Designing a minibinder against a Kineococcus response regulator

The target, a response regulator transcription factor from Kineococcus (possibly one domain of it): MSEGPRPTTTHDAAQVWTALLADVADGERRVVLETGDGRRVVLVSEAELDRLELAARTRSTVDVELTPREREILSRVASGCSGVAVAAQLGVATNTVAQHLVAIRRKLGVRSSAEAVVAARAAGLISPTAAPGPPAT

The starting binder, 86 residues long: SSPYEALGEIFRGVAREMAERRGLSPEVRRLVDEFFEAFARGDRERSLEAEQRIFASLTEEEQKEFLEIEHRLDMALLAALAERQQ

Computed backbone of the complex, before any changes:
Amino acid sequence: MSEGPRPTTTHDAAQVWTALLADVADGERRVVLETGDGRRVVLVSEAELDRLELAARTRSTVDVELTPREREILSRVASGCSGVAVAAQLGVATNTVAQHLVAIRRKLGVRSSAEAVVAARAAGLISPTAAPGPPAT
Amino acid sequence: SSPYEALGEIFRGVAREMAERRGLSPEVRRLVDEFFEAFARGDRERSLEAEQRIFASLTEEEQKEFLEIEHRLDMALLAALAERQQ
Repeated sequence: MSEGPRPTTTHDAAQVWTALLADVADGERRVVLETGDGRRVVLVSEAELDRLELAARTRSTVDVELTPREREILSRVASGCSGVAVAAQLGVATNTVAQHLVAIRRKLGVRSSAEAVVAARAAGLISPTAAPGPPAT
Repeated sequence: SSPYEALGEIFRGVAREMAERRGLSPEVRRLVDEFFEAFARGDRERSLEAEQRIFASLTEEEQKEFLEIEHRLDMALLAALAERQQ
């Protein structure tokens, strides 16, 4: 009478760790480790971390409210207008437009007006696409 | 590096060039240094705060130049982001 094949008991802990890390790196799973003092550490792949950070940013923009003035300014920027052109079109100082653009970037959690346009379009805060209109002169 | 990071470095370089050309006071030079440090480490709040203070120190002609440079960089970044979505 023969015994069945031995299970993976011939593998050492390093082989188990190598297989587990490969699964985490492939994005197949997250591993939760608990320290001896009860703190928890999560292993995730770098790609999964990037996805989680992007998702968190996107959720933040869904909750963002732009004022009517901020929407108007951002819409003109999205149409290809410079801040100078927007100031002229609205009859306000360039500093006023710059202040609004900073406020928009702060609210959307982005570094640039370009990123603000992308985030605002994705969140439905401004129209998805618009060609620049002719100058009003 | 990613197109986003590359454009961020270009934007930082342009802001530094404007500061060097203007012959700025020690106080404004400190704000420029604060901007570069915050921008490099991804500290959006501090970089935005420094940017607002720097911009307010500019003449109207300098403000227009800043906004035109920013516009060119924004258009380049939008084009790069659109290519990544393909």

The site combines a largely nonpolar helical surface (target G83, V84, T94, A98, V102), a basic patch (R105, R106 and the loop residue R111), and the start of a helix at S113 and A114. The binder meets it mainly with helices 3 and 4. All structures and binding outcomes here come from computation, not experiment. Each mutant is built from, and compared with, the working design: the best so far.

1. Q52A+L78D: predicted affinity decreases sharply. Binder Q52, in helix 3, lay against target V102, and L78, in helix 4, against A114 and V117. The mutant cannot be placed reliably. Alanine shortens one side chain and aspartate brings charge to a nonpolar patch, so either could be responsible.

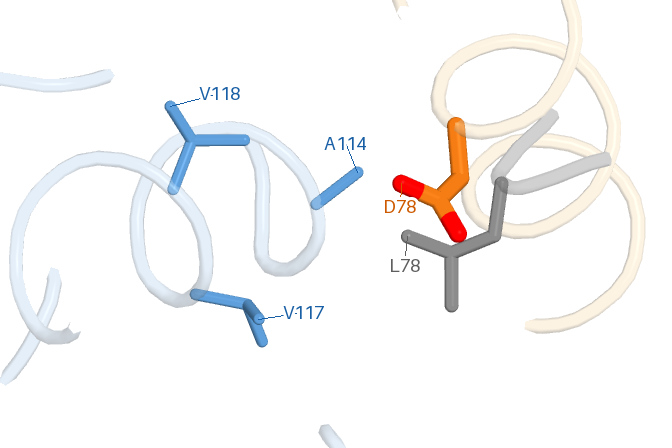
L78D near target A114, V117 and V118, with the old side chain gray, the new one orange and target residues blue. In every panel, a dashed line is a polar contact in that particular model; the discussion ignores those that don't recur across predictions.

2. L67V+L77I is a poorer predicted binder. Both helix 4 positions keep their partners: target G83, V84 and T94 for position 67, and A114 for 77. Binder Q63, however, loses its hydrogen bond to target T94. Beta-branched residues suit helices less well than leucine, and valine has less reach, which may explain the decline.

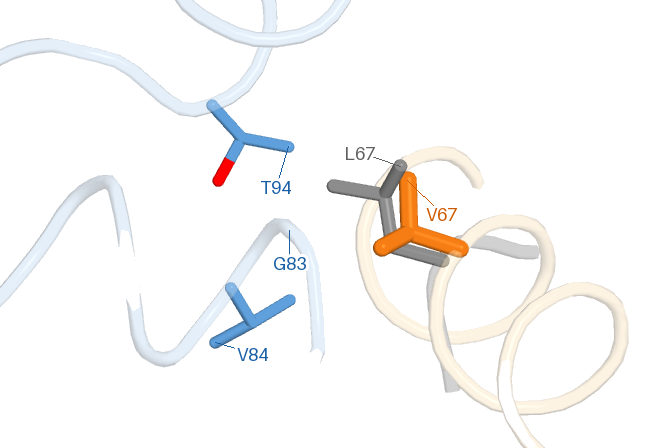
L67V with target G83, V84 and T94, the old binder overlaid on the new pose.

3. With E45K+L48I, the modelled interface deteriorates severely. In helix 3, binder E45 formed a salt bridge with target R106, while L48 rested on V102 and R106. No dependable pose emerges. Lysine facing arginine plausibly turns attraction into repulsion, though the reshaped side chain at 48 may contribute.

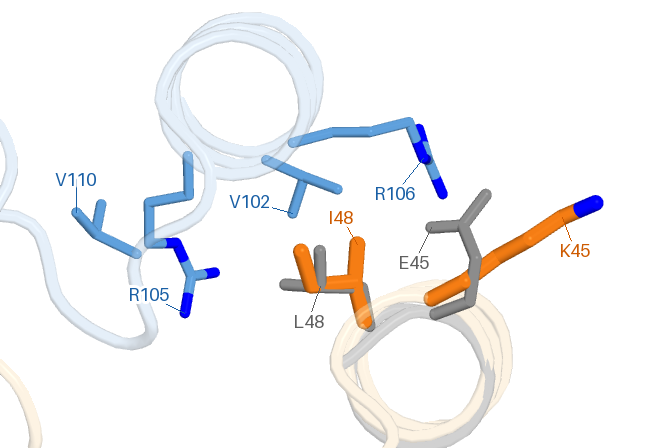
L48I and E45K near target V102, R105, R106 and V110, the mutant overlaid on the earlier pose.

4. M75F is predicted to diminish binding. The helix 4 methionine only grazed target V77 and G80, and phenylalanine finds no lasting partner. Binder K64 gains a contact with target T94, but these small changes do not explain the decline.

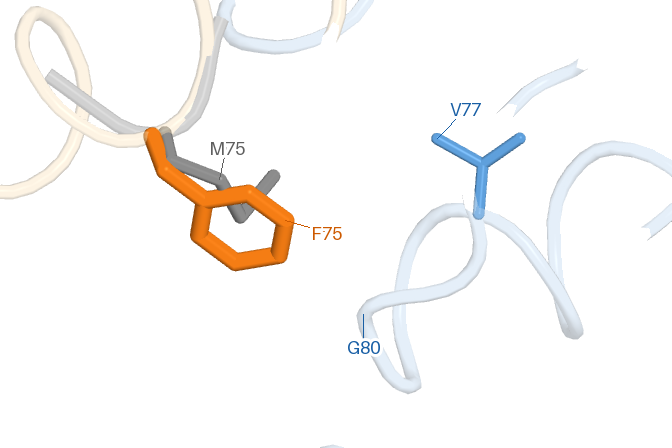
M75F near target V77 and G80.

5. E49R+E70Q is predicted to impair binding greatly. Binder E49 (helix 3) only brushed target R106, as E70 (helix 4) did S113, yet the mutant's placement becomes uncertain. Charge is a possible reason: the pair removes acids and adds a base opposite an arginine-rich surface.

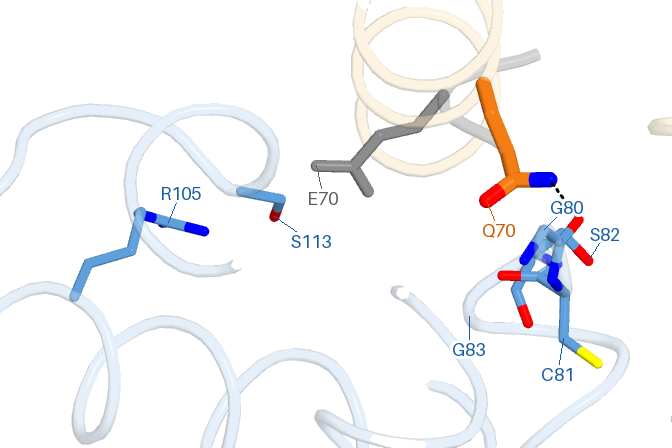
E70Q near target G80, C81, S82, G83, R105 and S113.

6. Y4L+L78V makes a much poorer predicted binder. Binder Y4, in helix 1, leaned on target R111 and E115, and L78 covered A114 and V117. The model settles on no clear arrangement. Both replacements are smaller and may fall short of their partners, but their effects cannot be separated.

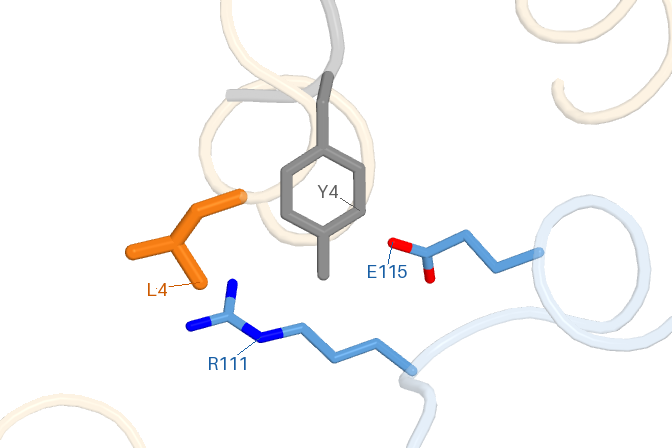
Y4L near target R111 and E115, the mutant overlaid on the earlier pose.

7. With L48F+E68L, predicted affinity increases. Binder F48 retains target V102 and R106 and also reaches R105 and R111; an aromatic face can lie well against arginine side chains. In helix 4, L68 gives up the glutamate's hydrogen bond to target S82 but stays on nonpolar V84. Binder S47 and D74 gain hydrogen bonds to target R111 and the S113 backbone, respectively. Either substitution may drive the gain, and both enter the working design.

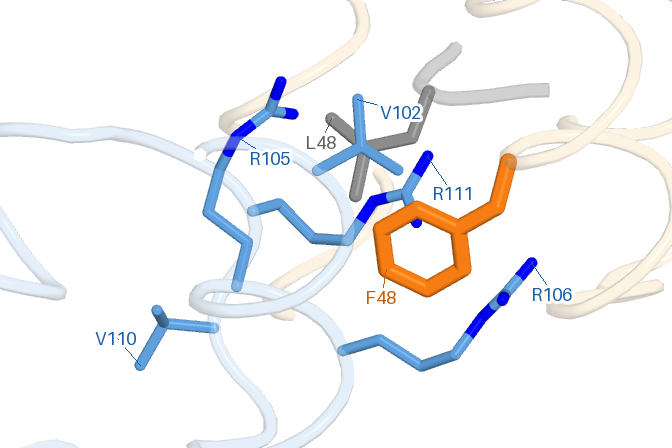
L48F among target V102, R105, R106, V110 and R111.

8. E51D causes a steep decrease in predicted affinity. Binder E51, in helix 3, formed a salt bridge with target R105, and the mutant has no trustworthy pose. Aspartate keeps the charge but is one methylene shorter and less favorable in a helix. Charge alone is apparently insufficient, and the bridge probably needs glutamate's reach.

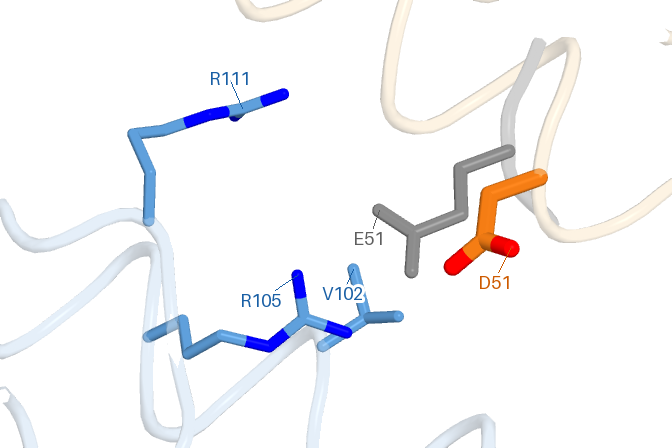
E51D near target V102, R105 and R111, the mutant overlaid on the earlier pose.

9. F39L+F55Y is predicted to boost binding. In helix 2, F39 had no persistent contact by this stage, and L39 just skims target R111. In helix 3, the ring at 55 moves from target T94, N95 and A98 to A98 and V102. Binder E49 gains a salt bridge to target R106, and Q63 trades its hydrogen bond with T94 for one with the N95 backbone. The benefit may lie in this rearrangement, and the pair is carried forward.

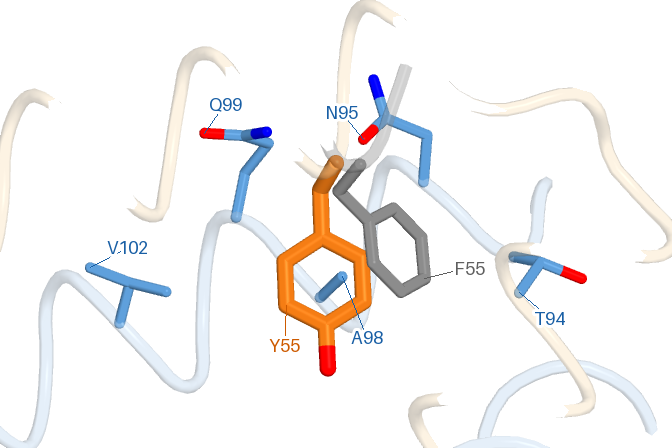
F55Y with target T94, N95, A98, Q99 and V102.

10. With L67M, the modelled interface improves. Binder L67 touched target G83, V84 and A98; methionine keeps these and adds T94 and V97. Its long, flexible, nonpolar chain probably fills this surface more completely. The pose shifts, bringing binder Y4 onto target R111 and S112, with a hydrogen bond to the serine, while the E49 salt bridge is lost. M67 joins the working design.

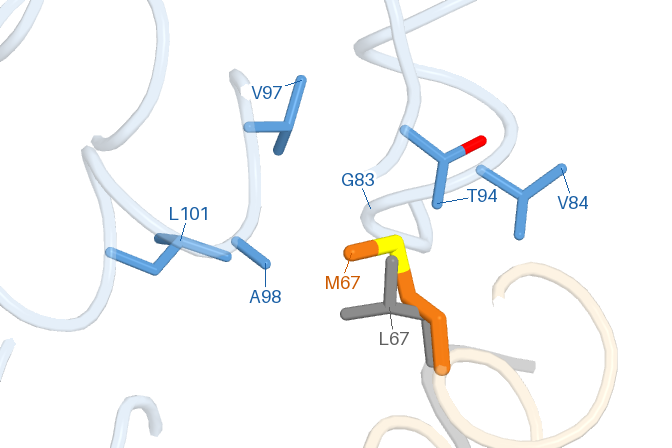
L67M against target G83, V84, T94, V97, A98 and L101.

11. E60L+M67N is predicted to diminish binding greatly. In helix 4, L60 cannot make the hydrogen bond that E60 had with target T94. Binder N67 hydrogen-bonds to the backbone of target G83 and V84 but leaves T94, V97 and A98. The binder shifts, and its Y4 loses hydrogen bonds to target S112 and E115. The new polar contacts seem not to repay these losses.

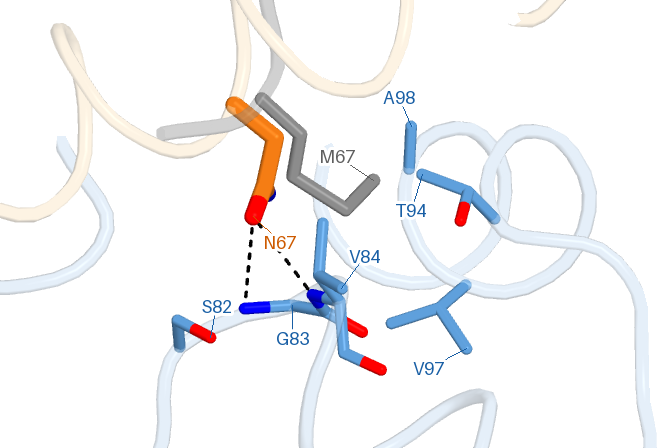
M67N with target S82, G83, V84, T94, V97 and A98.

12. Q52W is a far poorer predicted binder. Glutamine sat against target V102, whereas tryptophan contacts and hydrogen-bonds to Q99 instead. The pose moves, and binder Y4 again loses its hydrogen bonds to target S112 and E115. The bulky ring may gain a local contact at the expense of the overall fit.

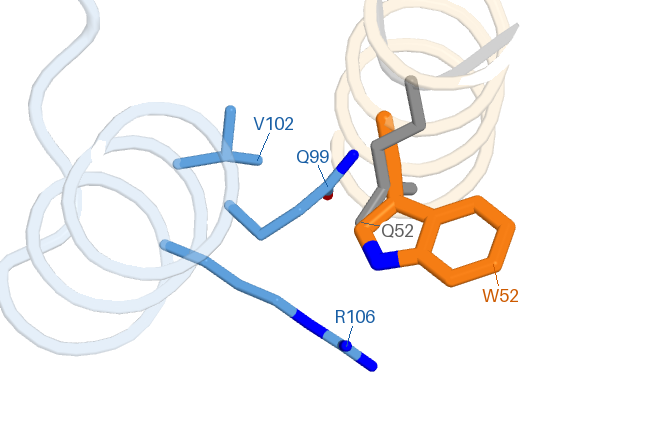
Q52W near target Q99, V102 and R106.

13. Under F48Q+E51W, the modelled interface deteriorates drastically. Binder F48 covered target V102, R105 and R106, and E51 paired with R105. The mutant's binding mode is unresolved. Removing both the ring at 48 and the acid at 51 likely leaves the basic patch poorly matched, although neither substitution is isolated.

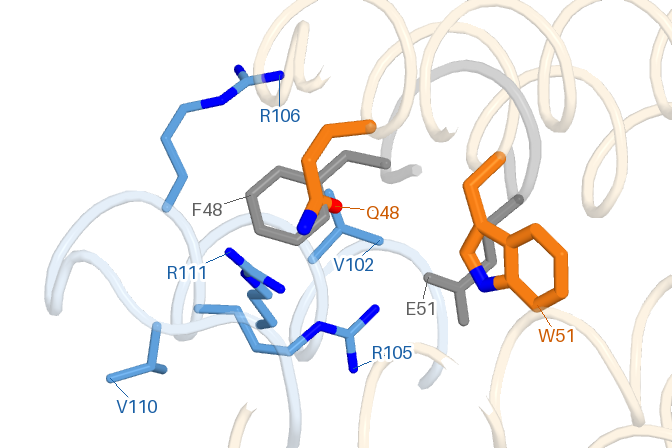
F48Q and E51W near target V102, R105, R106, V110 and R111.

14. A40P leaves predicted affinity essentially unchanged. This helix 2 position hydrogen-bonds to target R111 through its backbone both before and after, presumably using the carbonyl, which proline retains. New contacts elsewhere, including a hydrogen bond from binder Q52 to target R106, bring no clear benefit. The working design keeps alanine.

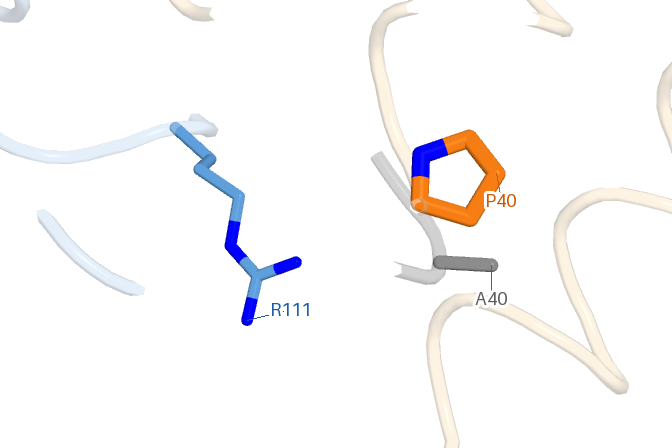
A40P beside target R111.

15. For Y55Q+E60R, predicted affinity decreases substantially. Binder Q55 still touches target A98, but R60 makes no stable contact, forfeiting the hydrogen bond to T94. The pose shifts and binder Y4 leaves target R111 and S112. As with E60L, losing the glutamate may matter, but so may losing the ring at 55.

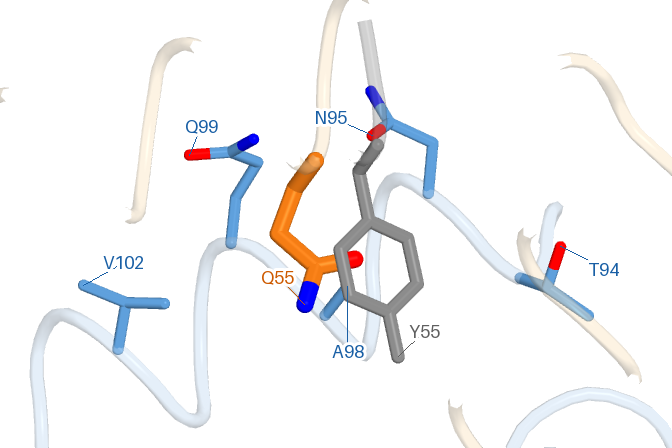
Y55Q with target T94, N95, A98, Q99 and V102.

16. Y55L+Q63Y is predicted to impair binding severely. Binder Y55 rested on target A98, whereas leucine scarcely reaches A98 and Q99. In helix 4, Y63 keeps the glutamine's contact with target T94 and adds hydrogen bonds to N95, but binder M67 loses target V97. The added bonds apparently do not offset the looser nonpolar packing.

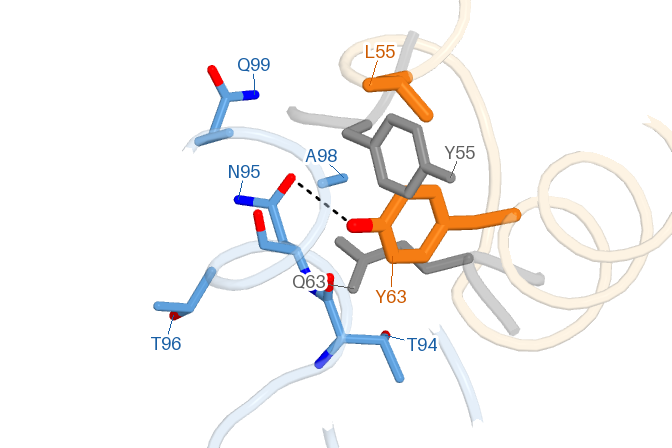
Q63Y and Y55L near target T94, N95, T96, A98 and Q99.

The best design overall is mutant 10, which carries F39L+L48F+F55Y+L67M+E68L. It is a far better predicted binder than the starting design, and its interface is modelled with confidence.

Its sequence: SSPYEALGEIFRGVAREMAERRGLSPEVRRLVDEFFEALARGDRERSFEAEQRIYASLTEEEQKEFMLIEHRLDMALLAALAERQQ

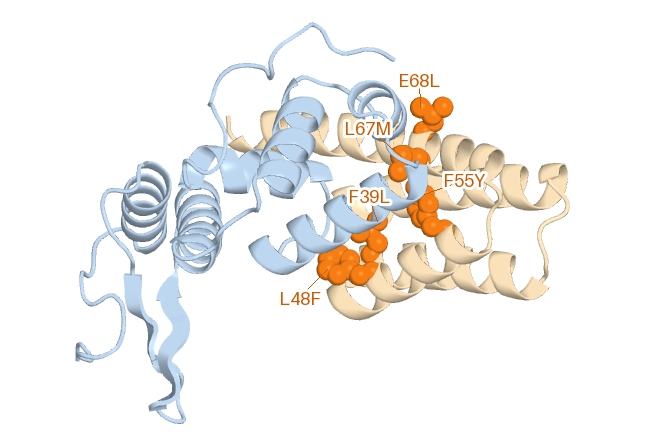
The final complex, with the target pale blue, the binder pale orange and side chains that differ from the start as orange spheres.

What does this target want from a binder? The clearest evidence comes from single substitutions. The predictions favor a long, flexible, nonpolar methionine at binder position 67, spanning target G83, V84, T94, V97 and A98. They prefer glutamate to aspartate at 51, opposite target R105, and glutamine to tryptophan at 52, beside V102.

Paired substitutions give more tentative guidance. The predictions favor aromatic rings at binder 48, against target V102, R105 and R106, and at 55, over A98. They support glutamates at binder 45 and 60, facing target R106 and T94, and leucines at 68 and 78, on V84 and A114. Binder Y4 supplies both packing and hydrogen bonds around target R111, S112 and E115, while positions 39 and 40 engage R111 through their backbone.

The changes to avoid, on these predictions, are adding positive charge near the target's arginines, shortening side chains that already reach their partners, adding bulk at binder 52 or 75, and trading nonpolar packing for extra hydrogen bonds.